# Tuning a minibinder against endoribonuclease YbeY

The target is endoribonuclease YbeY from Anaplasmataceae: MIEVNIHTRGWYKLVGKPKTSAKRVIRFCLSELDITKYDPKVFVVLANDALLLELNSQYRGIHKATNVLSFSYEKLSPGCCLGEIYLSMERIAEESLEMDVAVRSHFFHMLIHGMLHILGYDHEEPEEAITMQALEVGLLAKLGIRNPYVPRET

The starting design is a 64-residue minibinder: MKKVDWKKIQELAEGFPNPNIYRVVLLFDYLVEAKKAGDKEQIKEVKELYEELKNDEDMKVYAS

In silico complex, binder last:
């Protein structure tokens, strides 16, 4: 079960069909990782800087906004609640401009990034980071999105 | 103007997998409205309710 909550209405102006698009990207991740059969619960909240600053302060003790926050709950099992993914509208818009990438592509990247986190992938250690980024790149490529970790100079 | 309806917040939060996180989300919405209205008493009430929600929780939290 995939639930998407539009907390911040400006999302409708930022990307086309934000709820439908988020659900499709999460389903795509489940399918590509061959875990659709578990029917896991995934919650997505499309929000803003102010809310993500508050959540980051409350749960990580870091007093600044971030583009995505992921709360991982249960290990993968049939019908489990995997977790919740919160995205900031302003951070995604600003980062897309800075990186010179389509807003929709960066939105999909942040959804995939958050999804991998609630599945237990991390990037604090170099070997973990290589594994997680390789998986992100592979999933994005199947969506027609170029590798975001390579400079766009060429 | 509108007082924090703690009972309603708790009822709405039960629809979420971690009700405490959603209670924070709903309290934050009250805080935004209180700041817009300049309601110092409601700002104080919301902040006090935040402190009641600071519990140890066994979950992993990731940023980008």
């Amino acid at each position: 079960m995939i639930e998407v909550n539009i907390h911040t209405r400006g999302w409708y102006k930022l990307v086309g069909k934000p709820k439908t698009s988020a659900k499709r990207v999460i389903r795509f991740c489940l399918s590509e990782l061959d875990i659709t059969k578990y029917d896991p619960k995934v919650f997505v909240v499309l929000a803003n800087d102010a809310l993500l600053l508050e959540l980051n302060s409350q749960y990580r003790g870091i007093h600044k906004a971030t583009n995505v926050l992921s709360f991982s709950y249960e290990k993968l099992s049939p019908g489990c609640c995997l977790g919740e993914i919160y995205l900031s509208m302003e951070r995604i818009a600003e980062e897309s401009l800075e990186m010179d990438v389509a807003v929709r592509s960066h939105f999909f990247h942040m959804l995939i990034h958050g999804m991998l986190h609630i599945l237990g992938y991390d990037h604090e250690e170099p070997e973990e980071a290589i594994t997680m980024q390789a998986l992100e790149v592979g999933l994005l490529a199947k969506l027609g999105i170029r590798n975001p970790y390579v400079p766009r100079e060429t | 103007m509108k007082k924090v309806d703690w009972k309603k917040i708790q009822e709405l939060a039960e629809g979420f997998p971690n009700p405490n996180i959603y209670r924070v989300v709903l309290l934050f919405d009250y805080l935004v409205e209180a700041k817009k209205a300049g309601d110092k008493e409601q700002i104080k009430e919301v902040k006090e309710l935040y402190e009641e929600l600071k519990n140890d929780e066994d979950m992993k939290v990731y940023a980008s």

The binder's second helix and the loop before it cover a largely hydrophobic patch, including target Phe43, Leu51, Tyr59, Phe71, Tyr73 and Tyr86. A short binder strand pairs with the backbone of target Ser70 and Ser72, leading the tail toward target Asn67 and His117.

No experiments stand behind these structures or outcomes; all are predictions. Each trial mutates the parent sequence, meaning the best binder so far. Residues belong to the binder unless marked as the target's.

## Trial 1

The mutations are p.Tyr50Phe, p.Met59Phe and p.Ala63Gly. Tyr50, in the third helix, touches target Glu54, and loop residue Met59 meets target Tyr59, Phe71 and Tyr73. Ala63 touches target Arg60 and makes a backbone hydrogen bond to target His117.

With these in place, the modelled binder appears to outbind the start, and becomes the parent sequence. Phe59 keeps all its aromatic partners, which may favor a ring. Phe50 leaves target Glu54, Gly63 keeps only its backbone bond, and Tyr22 gains a hydrogen bond to target Asn5. No single mutation can take the credit.

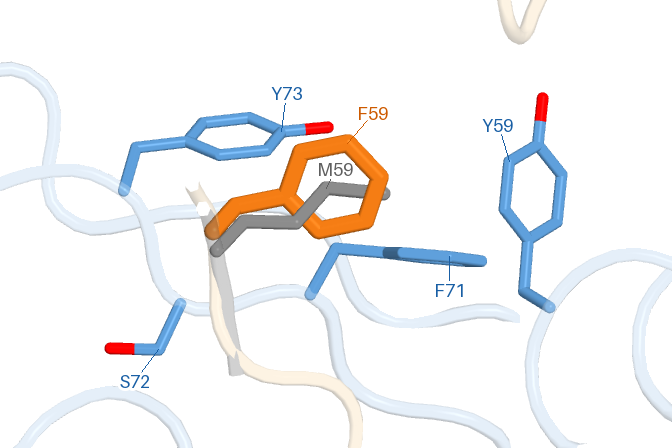
p.Met59Phe beside target Tyr59, Phe71 and Tyr73, with the old side chain gray, the new one orange and target residues blue. Only one of the repeated predictions is pictured each time, with dashes for its possible hydrogen bonds; the discussion ignores those that don't recur across predictions.

## Trial 2

Here p.Asp29Ile replaces a second-helix residue hydrogen-bonded to target His7, and p.Gly63Ser adds a side chain where the backbone bonds to target His117.

Predicted affinity, with the parent sequence as reference, decreases sharply, and no reliable binding mode emerges. Isoleucine cannot make aspartate's hydrogen bond, and serine may restrict the tail; either could be responsible.

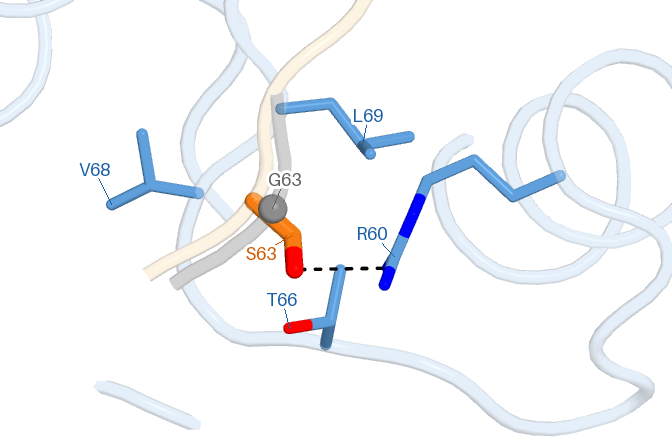
p.Gly63Ser near target Arg60, Thr66, Val68 and Leu69.

## Trial 3

The pair p.Phe59His and p.Tyr62Lys changes the ring facing the target's aromatic cluster and the strand residue lying against target Ser70, His117 and Asp122.

If tested, it is expected to come out far behind the parent sequence. Its placement is uncertain. Both replacements are more polar, which plausibly undermines packing at both sites.

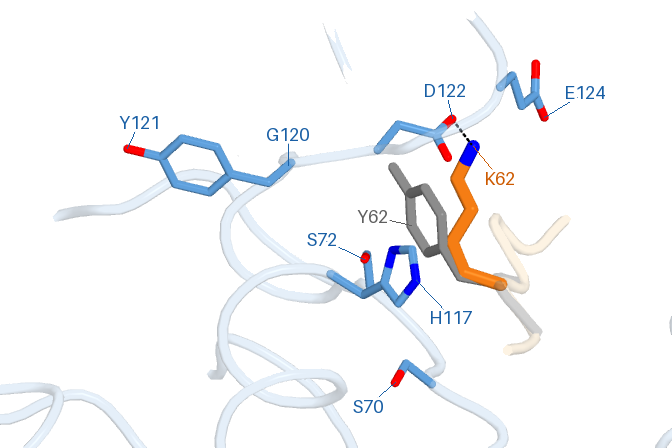
p.Tyr62Lys with target Ser70, His117 and Asp122.

## Trial 4

This trial combines p.Asn55Val, at a loop position without a lasting contact, and p.Lys60Phe, where the backbone pairs with target Ser72.

Against the parent sequence, the predicted result is a tie on binding, and neither is kept. Val55 reaches target Tyr59, while Tyr22 loses its bond to target Asn5. Phe60 preserves the strand pairing, presumably because that relies on main-chain atoms.

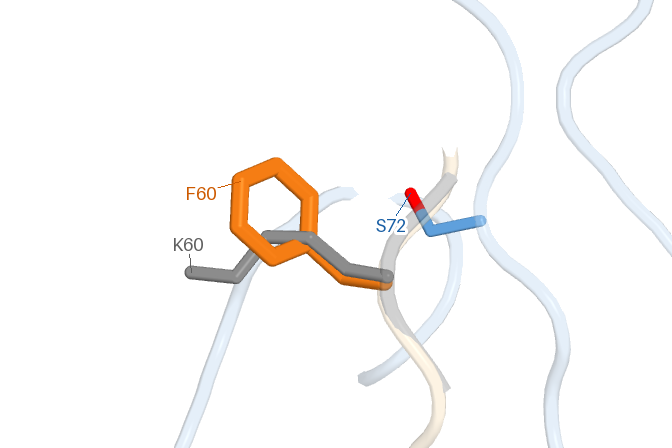
p.Lys60Phe opposite target Ser72.

## Trial 5

The single mutation p.Ile21Asn changes a second-helix residue nestled among target Tyr59, Phe71, Tyr73 and Tyr86.

With it in place, the modelled binder appears to underperform the parent sequence by a wide margin, with no dependable pose. Asparagine is similar in size, so polarity is the likely problem: an amide is costly to bury among aromatic rings.

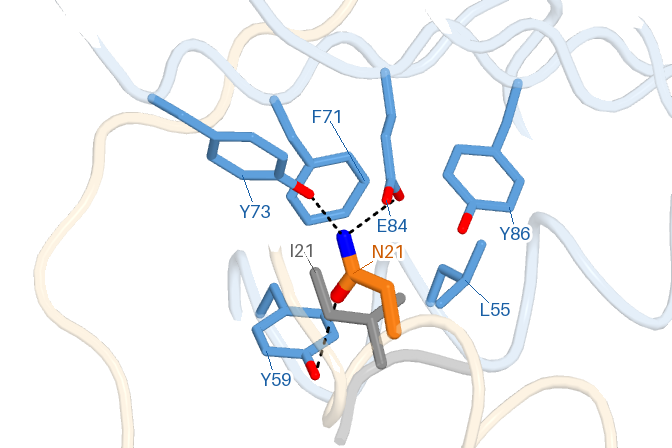
p.Ile21Asn among target Tyr59, Phe71, Tyr73 and Tyr86.

## Trial 6

Next come p.Asn20Trp, p.Tyr22Gln and p.Tyr62Ser. In the second helix, Asn20 grazes target Tyr59 and Tyr22 bonds to target Asn5, while Tyr62 rests on target Ser70, His117 and Asp122.

Computed affinity decreases relative to the parent sequence. The complex is too uncertain to read contacts from, though losing the Tyr62 ring is one plausible cause.

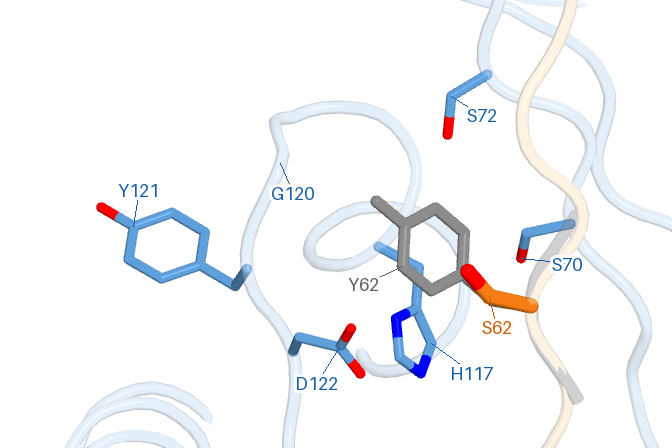
p.Tyr62Ser near target Ser70, His117 and Asp122.

## Trial 7

Here p.Asn55Ser alters a loop residue with no regular partner, and p.Tyr62Asn replaces the ring spanning target Ser70, His117 and Asp122.

If tested, the pair is predicted to finish behind the parent sequence. Ser55 stays unengaged. Asn62 retains the strand pairing and touches target His117, but no longer packs against target Ser70 or Asp122, suggesting it is too small.

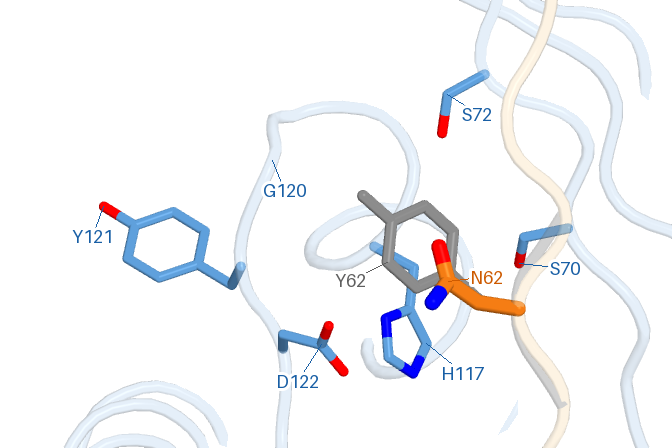
p.Tyr62Asn beside target Ser70, His117 and Asp122.

## Trial 8

The mutations are p.Ile9Val, p.Asp29Glu and p.Phe59Ile. Ile9, in the first helix, has no persistent target contact; Asp29 bonds to target His7; Phe59 meets target Tyr59, Phe71 and Tyr73.

Against the parent sequence, this set likely loses on predicted binding. Glu29 keeps its bond, but Ile59 misses target Tyr59 and Tyr22 releases target Asn5. New contacts elsewhere with target Gln58 and Tyr59 apparently do not compensate. The missing ring may matter, although it is not tested alone.

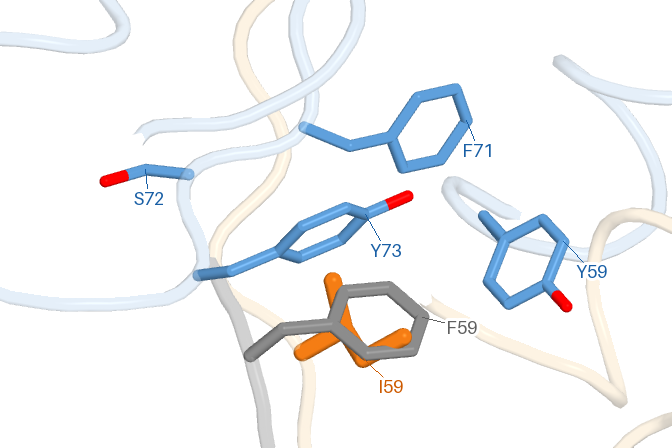
p.Phe59Ile facing target Tyr59, Phe71 and Tyr73.

## Trial 9

This variant carries p.Asn18Phe, p.Tyr62Met and p.Gly63Tyr. Loop residue Asn18 touches target Tyr73, while the Tyr62 ring and Gly63 backbone both engage target His117.

With these in place, the binder is predicted to fall far short of the parent sequence, and no trustworthy complex results. Removing one ring and adding another next door may disturb the tail, but the effects cannot be separated.

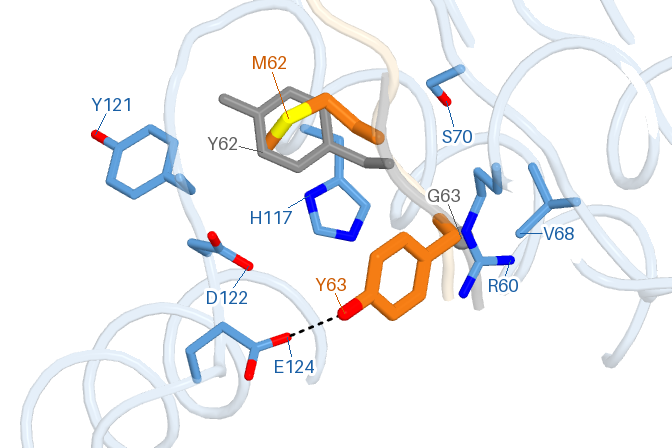
p.Tyr62Met and p.Gly63Tyr near target Arg60, Ser70 and His117.

## Trial 10

The C-terminal stretch receives p.Val61Leu, p.Gly63Tyr and p.Ser64Leu. Val61 sits against target Tyr59, Arg60 and Phe71, Gly63 bonds to target His117, and Ser64 bonds to target Asn67 and His123.

Predicted affinity decreases steeply from that of the parent sequence, leaving the pose unresolved. All three residues grow, so crowding is plausible, and leucine also lacks serine's hydrogen-bonding hydroxyl.

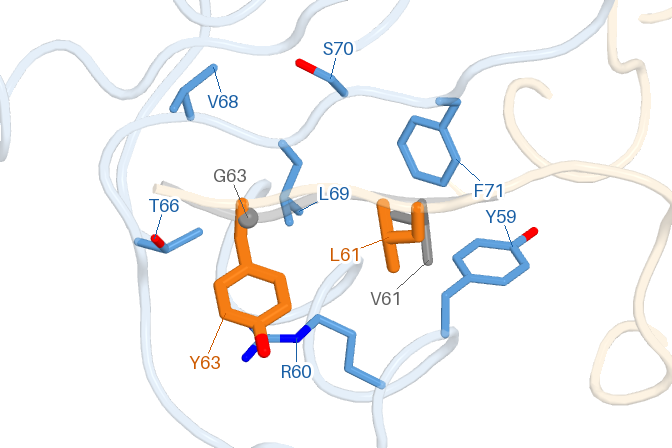
p.Val61Leu and p.Gly63Tyr with target Tyr59, Arg60 and Phe71.

## Trial 11

The lone mutation p.Pro17Val changes a loop residue lying against target Phe43, Tyr73, Cys81 and Glu84.

If tested, it is expected to come out behind the parent sequence. Valine touches the same residues, so the contacts do not explain the loss. Proline's constrained backbone may help hold the loop in shape.

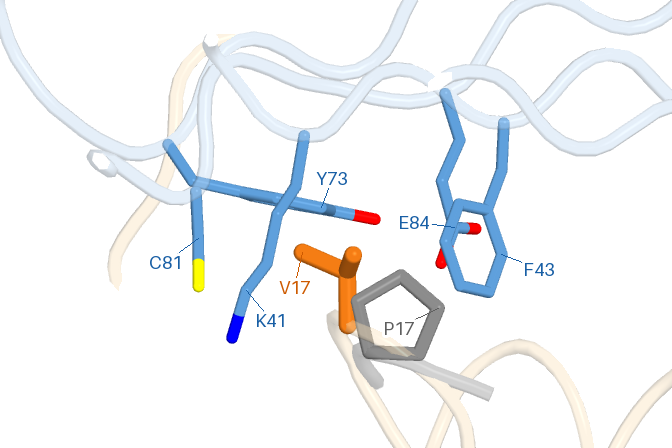
p.Pro17Val against target Phe43, Tyr73, Cys81 and Glu84.

## Trial 12

Now p.Tyr62Val alone replaces the ring that covers target Ser70, His117 and Asp122.

Against the parent sequence, it is predicted to lose on binding. Val62 keeps the strand pairing, and Ser64 adds a backbone bond with target Val68, but valine's packing is limited to target His117. A good strand former seems insufficient here without tyrosine's reach.

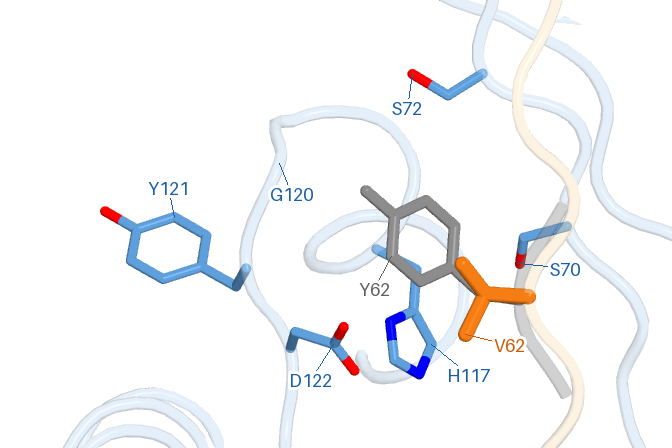
p.Tyr62Val alongside target Ser70, His117 and Asp122.

## Trial 13

This trial joins p.Asn20Val, p.Lys60Asn and p.Gly63Tyr. Asn20 only brushes target Tyr59, while the backbones of Lys60 and Gly63 bond to target Ser72 and His117, respectively.

With all three in place, the modelled binder appears much weaker than the parent sequence and cannot be placed reliably. Bulk at position 63 is a reasonable suspect, though the other mutations may contribute.

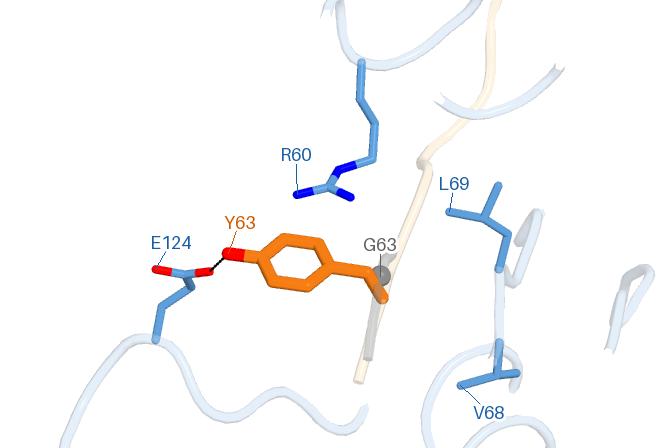
p.Gly63Tyr near target Arg60, Val68, Leu69 and Glu124.

## Trial 14

The mutations are p.Pro17Glu, p.Ile21Val and p.Asp29Asn. Pro17 has target Phe43 and Glu84 among its neighbors, Ile21 fills the target's aromatic cluster, and Asp29 bonds to target His7.

Computed affinity drops far below that of the parent sequence, with no convincing pose. Glu17 might repel target Glu84, and valine might underfill the cluster, but neither idea is tested separately.

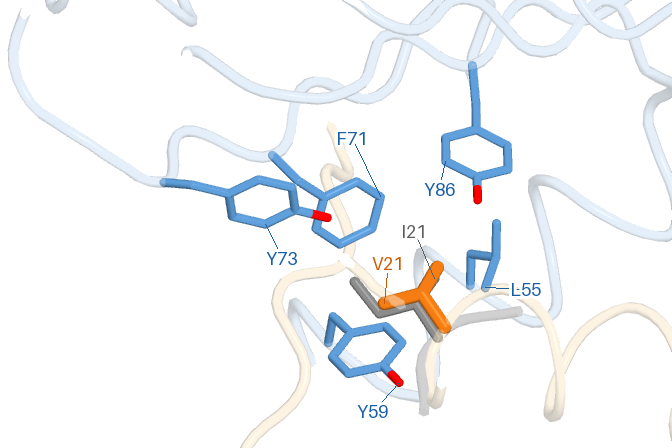
p.Ile21Val, laid onto the earlier design's pose, among target Tyr59, Phe71, Tyr73 and Tyr86.

## Trial 15

Here p.Ile9Val, at a position without a stable target contact, accompanies p.Tyr22Lys, which replaces the hydrogen-bond partner of target Asn5.

If tested, the pair is expected to come out ahead, and it becomes the parent sequence. Neither new residue holds a target contact, so the contacts leave the gain unexplained. Lysine might offer longer-range attraction to target Glu84. The bond to target Asn5 seems dispensable.

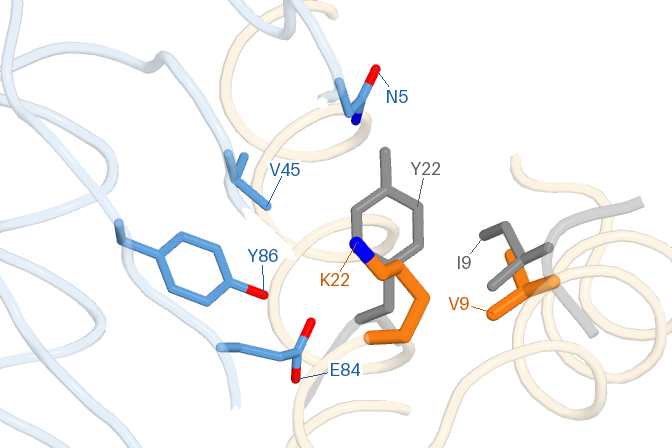
p.Tyr22Lys and p.Ile9Val with target Asn5, Val45, Glu84 and Tyr86.

## Trial 16

The adjacent mutations p.Asn20Ile and p.Ile21Asn swap a residue skimming target Tyr59 with one seated in the target's aromatic cluster.

Against the parent sequence, the swap likely loses heavily on predicted binding, and its pose is undetermined. Neighboring helix residues point about 100 degrees apart, so Ile20 probably cannot stand in for Ile21.

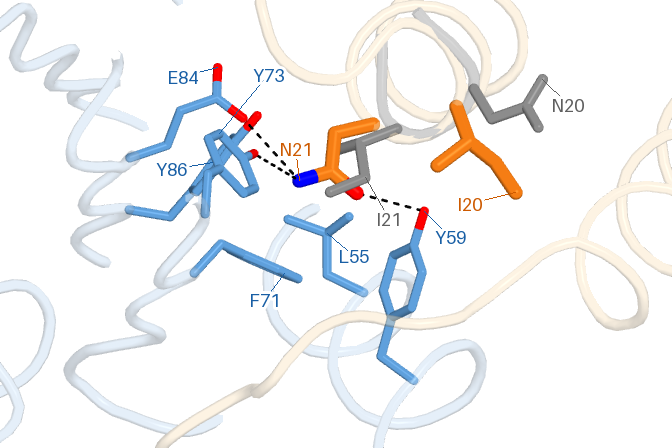
p.Ile21Asn and p.Asn20Ile beside target Tyr59, Phe71, Tyr73 and Tyr86.

## Trial 17

The single mutation p.Asn18Lys changes a loop residue resting on target Tyr73.

With it in place, the modelled binder appears to outbind the parent sequence, and the mutation is carried forward. Lys18 still touches target Tyr73, Ser64 gains a bond to target Asn67, and Gly63 loses its bond to target His117. Lysine may suit the aromatic ring and nearby target Glu84, although no salt bridge is seen.

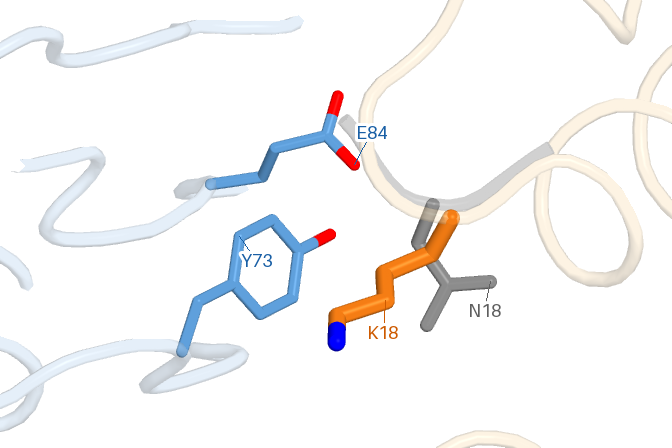
p.Asn18Lys next to target Tyr73 and Glu84.

## Trial 18

The tail receives p.Gly63Tyr and p.Ser64Phe. Gly63 now makes only glancing contacts, whereas Ser64 hydrogen-bonds to target Thr66 and Asn67 and, through its backbone, to target His113 and His123.

Predicted affinity decreases with the parent sequence as reference. Tyr63 touches target Arg60 and makes backbone bonds to target His117 and His123, so a ring can be accommodated. Phe64 packs against target Asn67, His109, Met110 and His113, while Val61 leaves target Tyr59. The added packing probably fails to repay serine's lost hydrogen bonds.

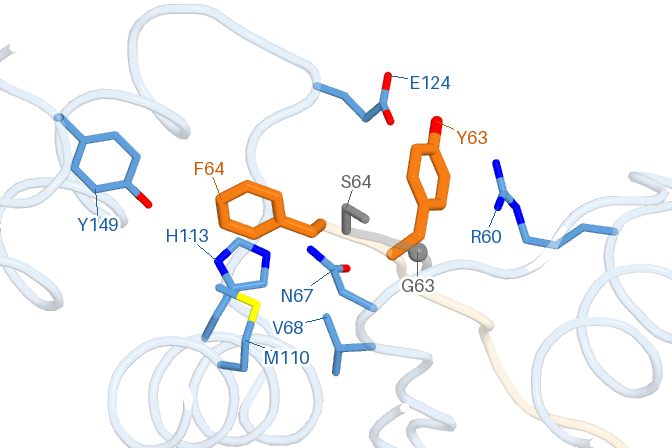
p.Ser64Phe and p.Gly63Tyr near target Arg60, Asn67, Met110 and His113.

## Trial 19

This trial pairs p.Ile21Asn with p.Val61Leu. Both original residues touch target Tyr59 and Phe71; Ile21 also meets target Tyr73, and Val61 meets target Arg60.

If tested, the pair is predicted to land far behind the parent sequence. Leu61 keeps its partners and adds target Leu69, but Asn21 shifts to target Phe43 and Glu84. Val25 loses target Leu51 and Tyr86, and Pro17 loses target Tyr73. The helix seems to slip without its hydrophobic anchor.

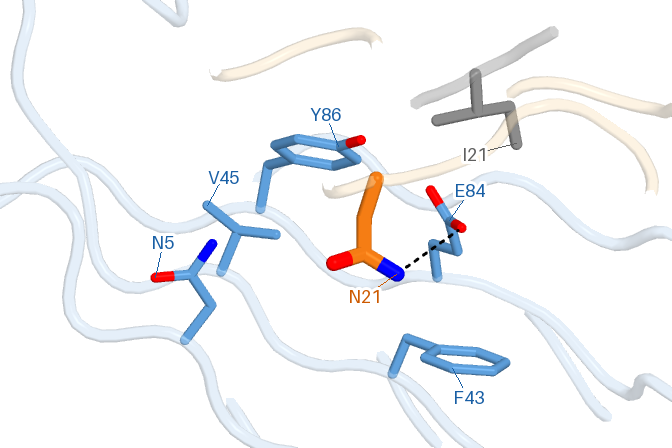
p.Ile21Asn, with the old binder laid onto the new pose, near target Phe43, Glu84 and Tyr86.

## The resulting design and what YbeY favors

The best design comes from trial 17 and is predicted to bind far better than the start: MKKVDWKKVQELAEGFPKPNIKRVVLLFDYLVEAKKAGDKEQIKEVKELFEELKNDEDFKVYGS

It carries p.Ile9Val, p.Asn18Lys, p.Tyr22Lys, p.Tyr50Phe, p.Met59Phe and p.Ala63Gly, and its interface is modelled with confidence.

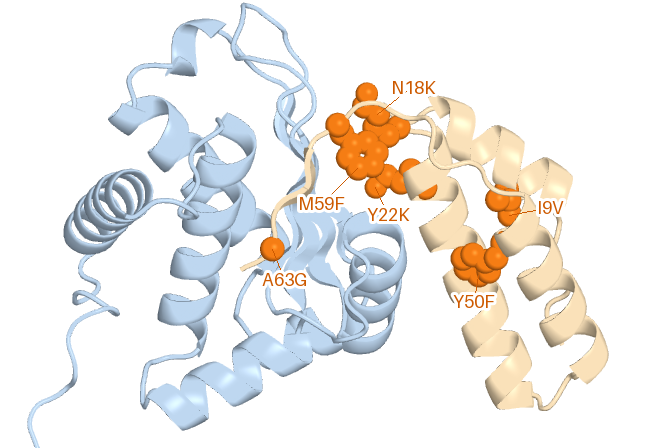
The final complex, with the target pale blue, the binder pale orange and side chains that differ from the start as orange spheres.

The predictions favor hydrophobic coverage of target Tyr59, Phe71 and Tyr73, supplied by Ile21, Phe59 and Val61, with the clearest evidence for Ile21. Beside that core, they prefer proline at position 17 and lysine at 18. Val25 and Phe28 extend the packing to target Leu51, though neither is varied, and Asp29 gives target His7 a polar partner.

They also favor a strand paired with target Ser70 and Ser72. Position 60 seems to work mainly through its backbone, while position 62 does best with tyrosine reaching target His117 and Asp122. The preferred tail is small, with Gly63 followed by a hydrogen-bonding Ser64.

The main things to avoid are a polar residue at 21, a small side chain at 62 and loss of the proline at 17. Enlarging the tail or replacing Phe59 with histidine or isoleucine also looks unfavorable, although that evidence comes only from combined mutations.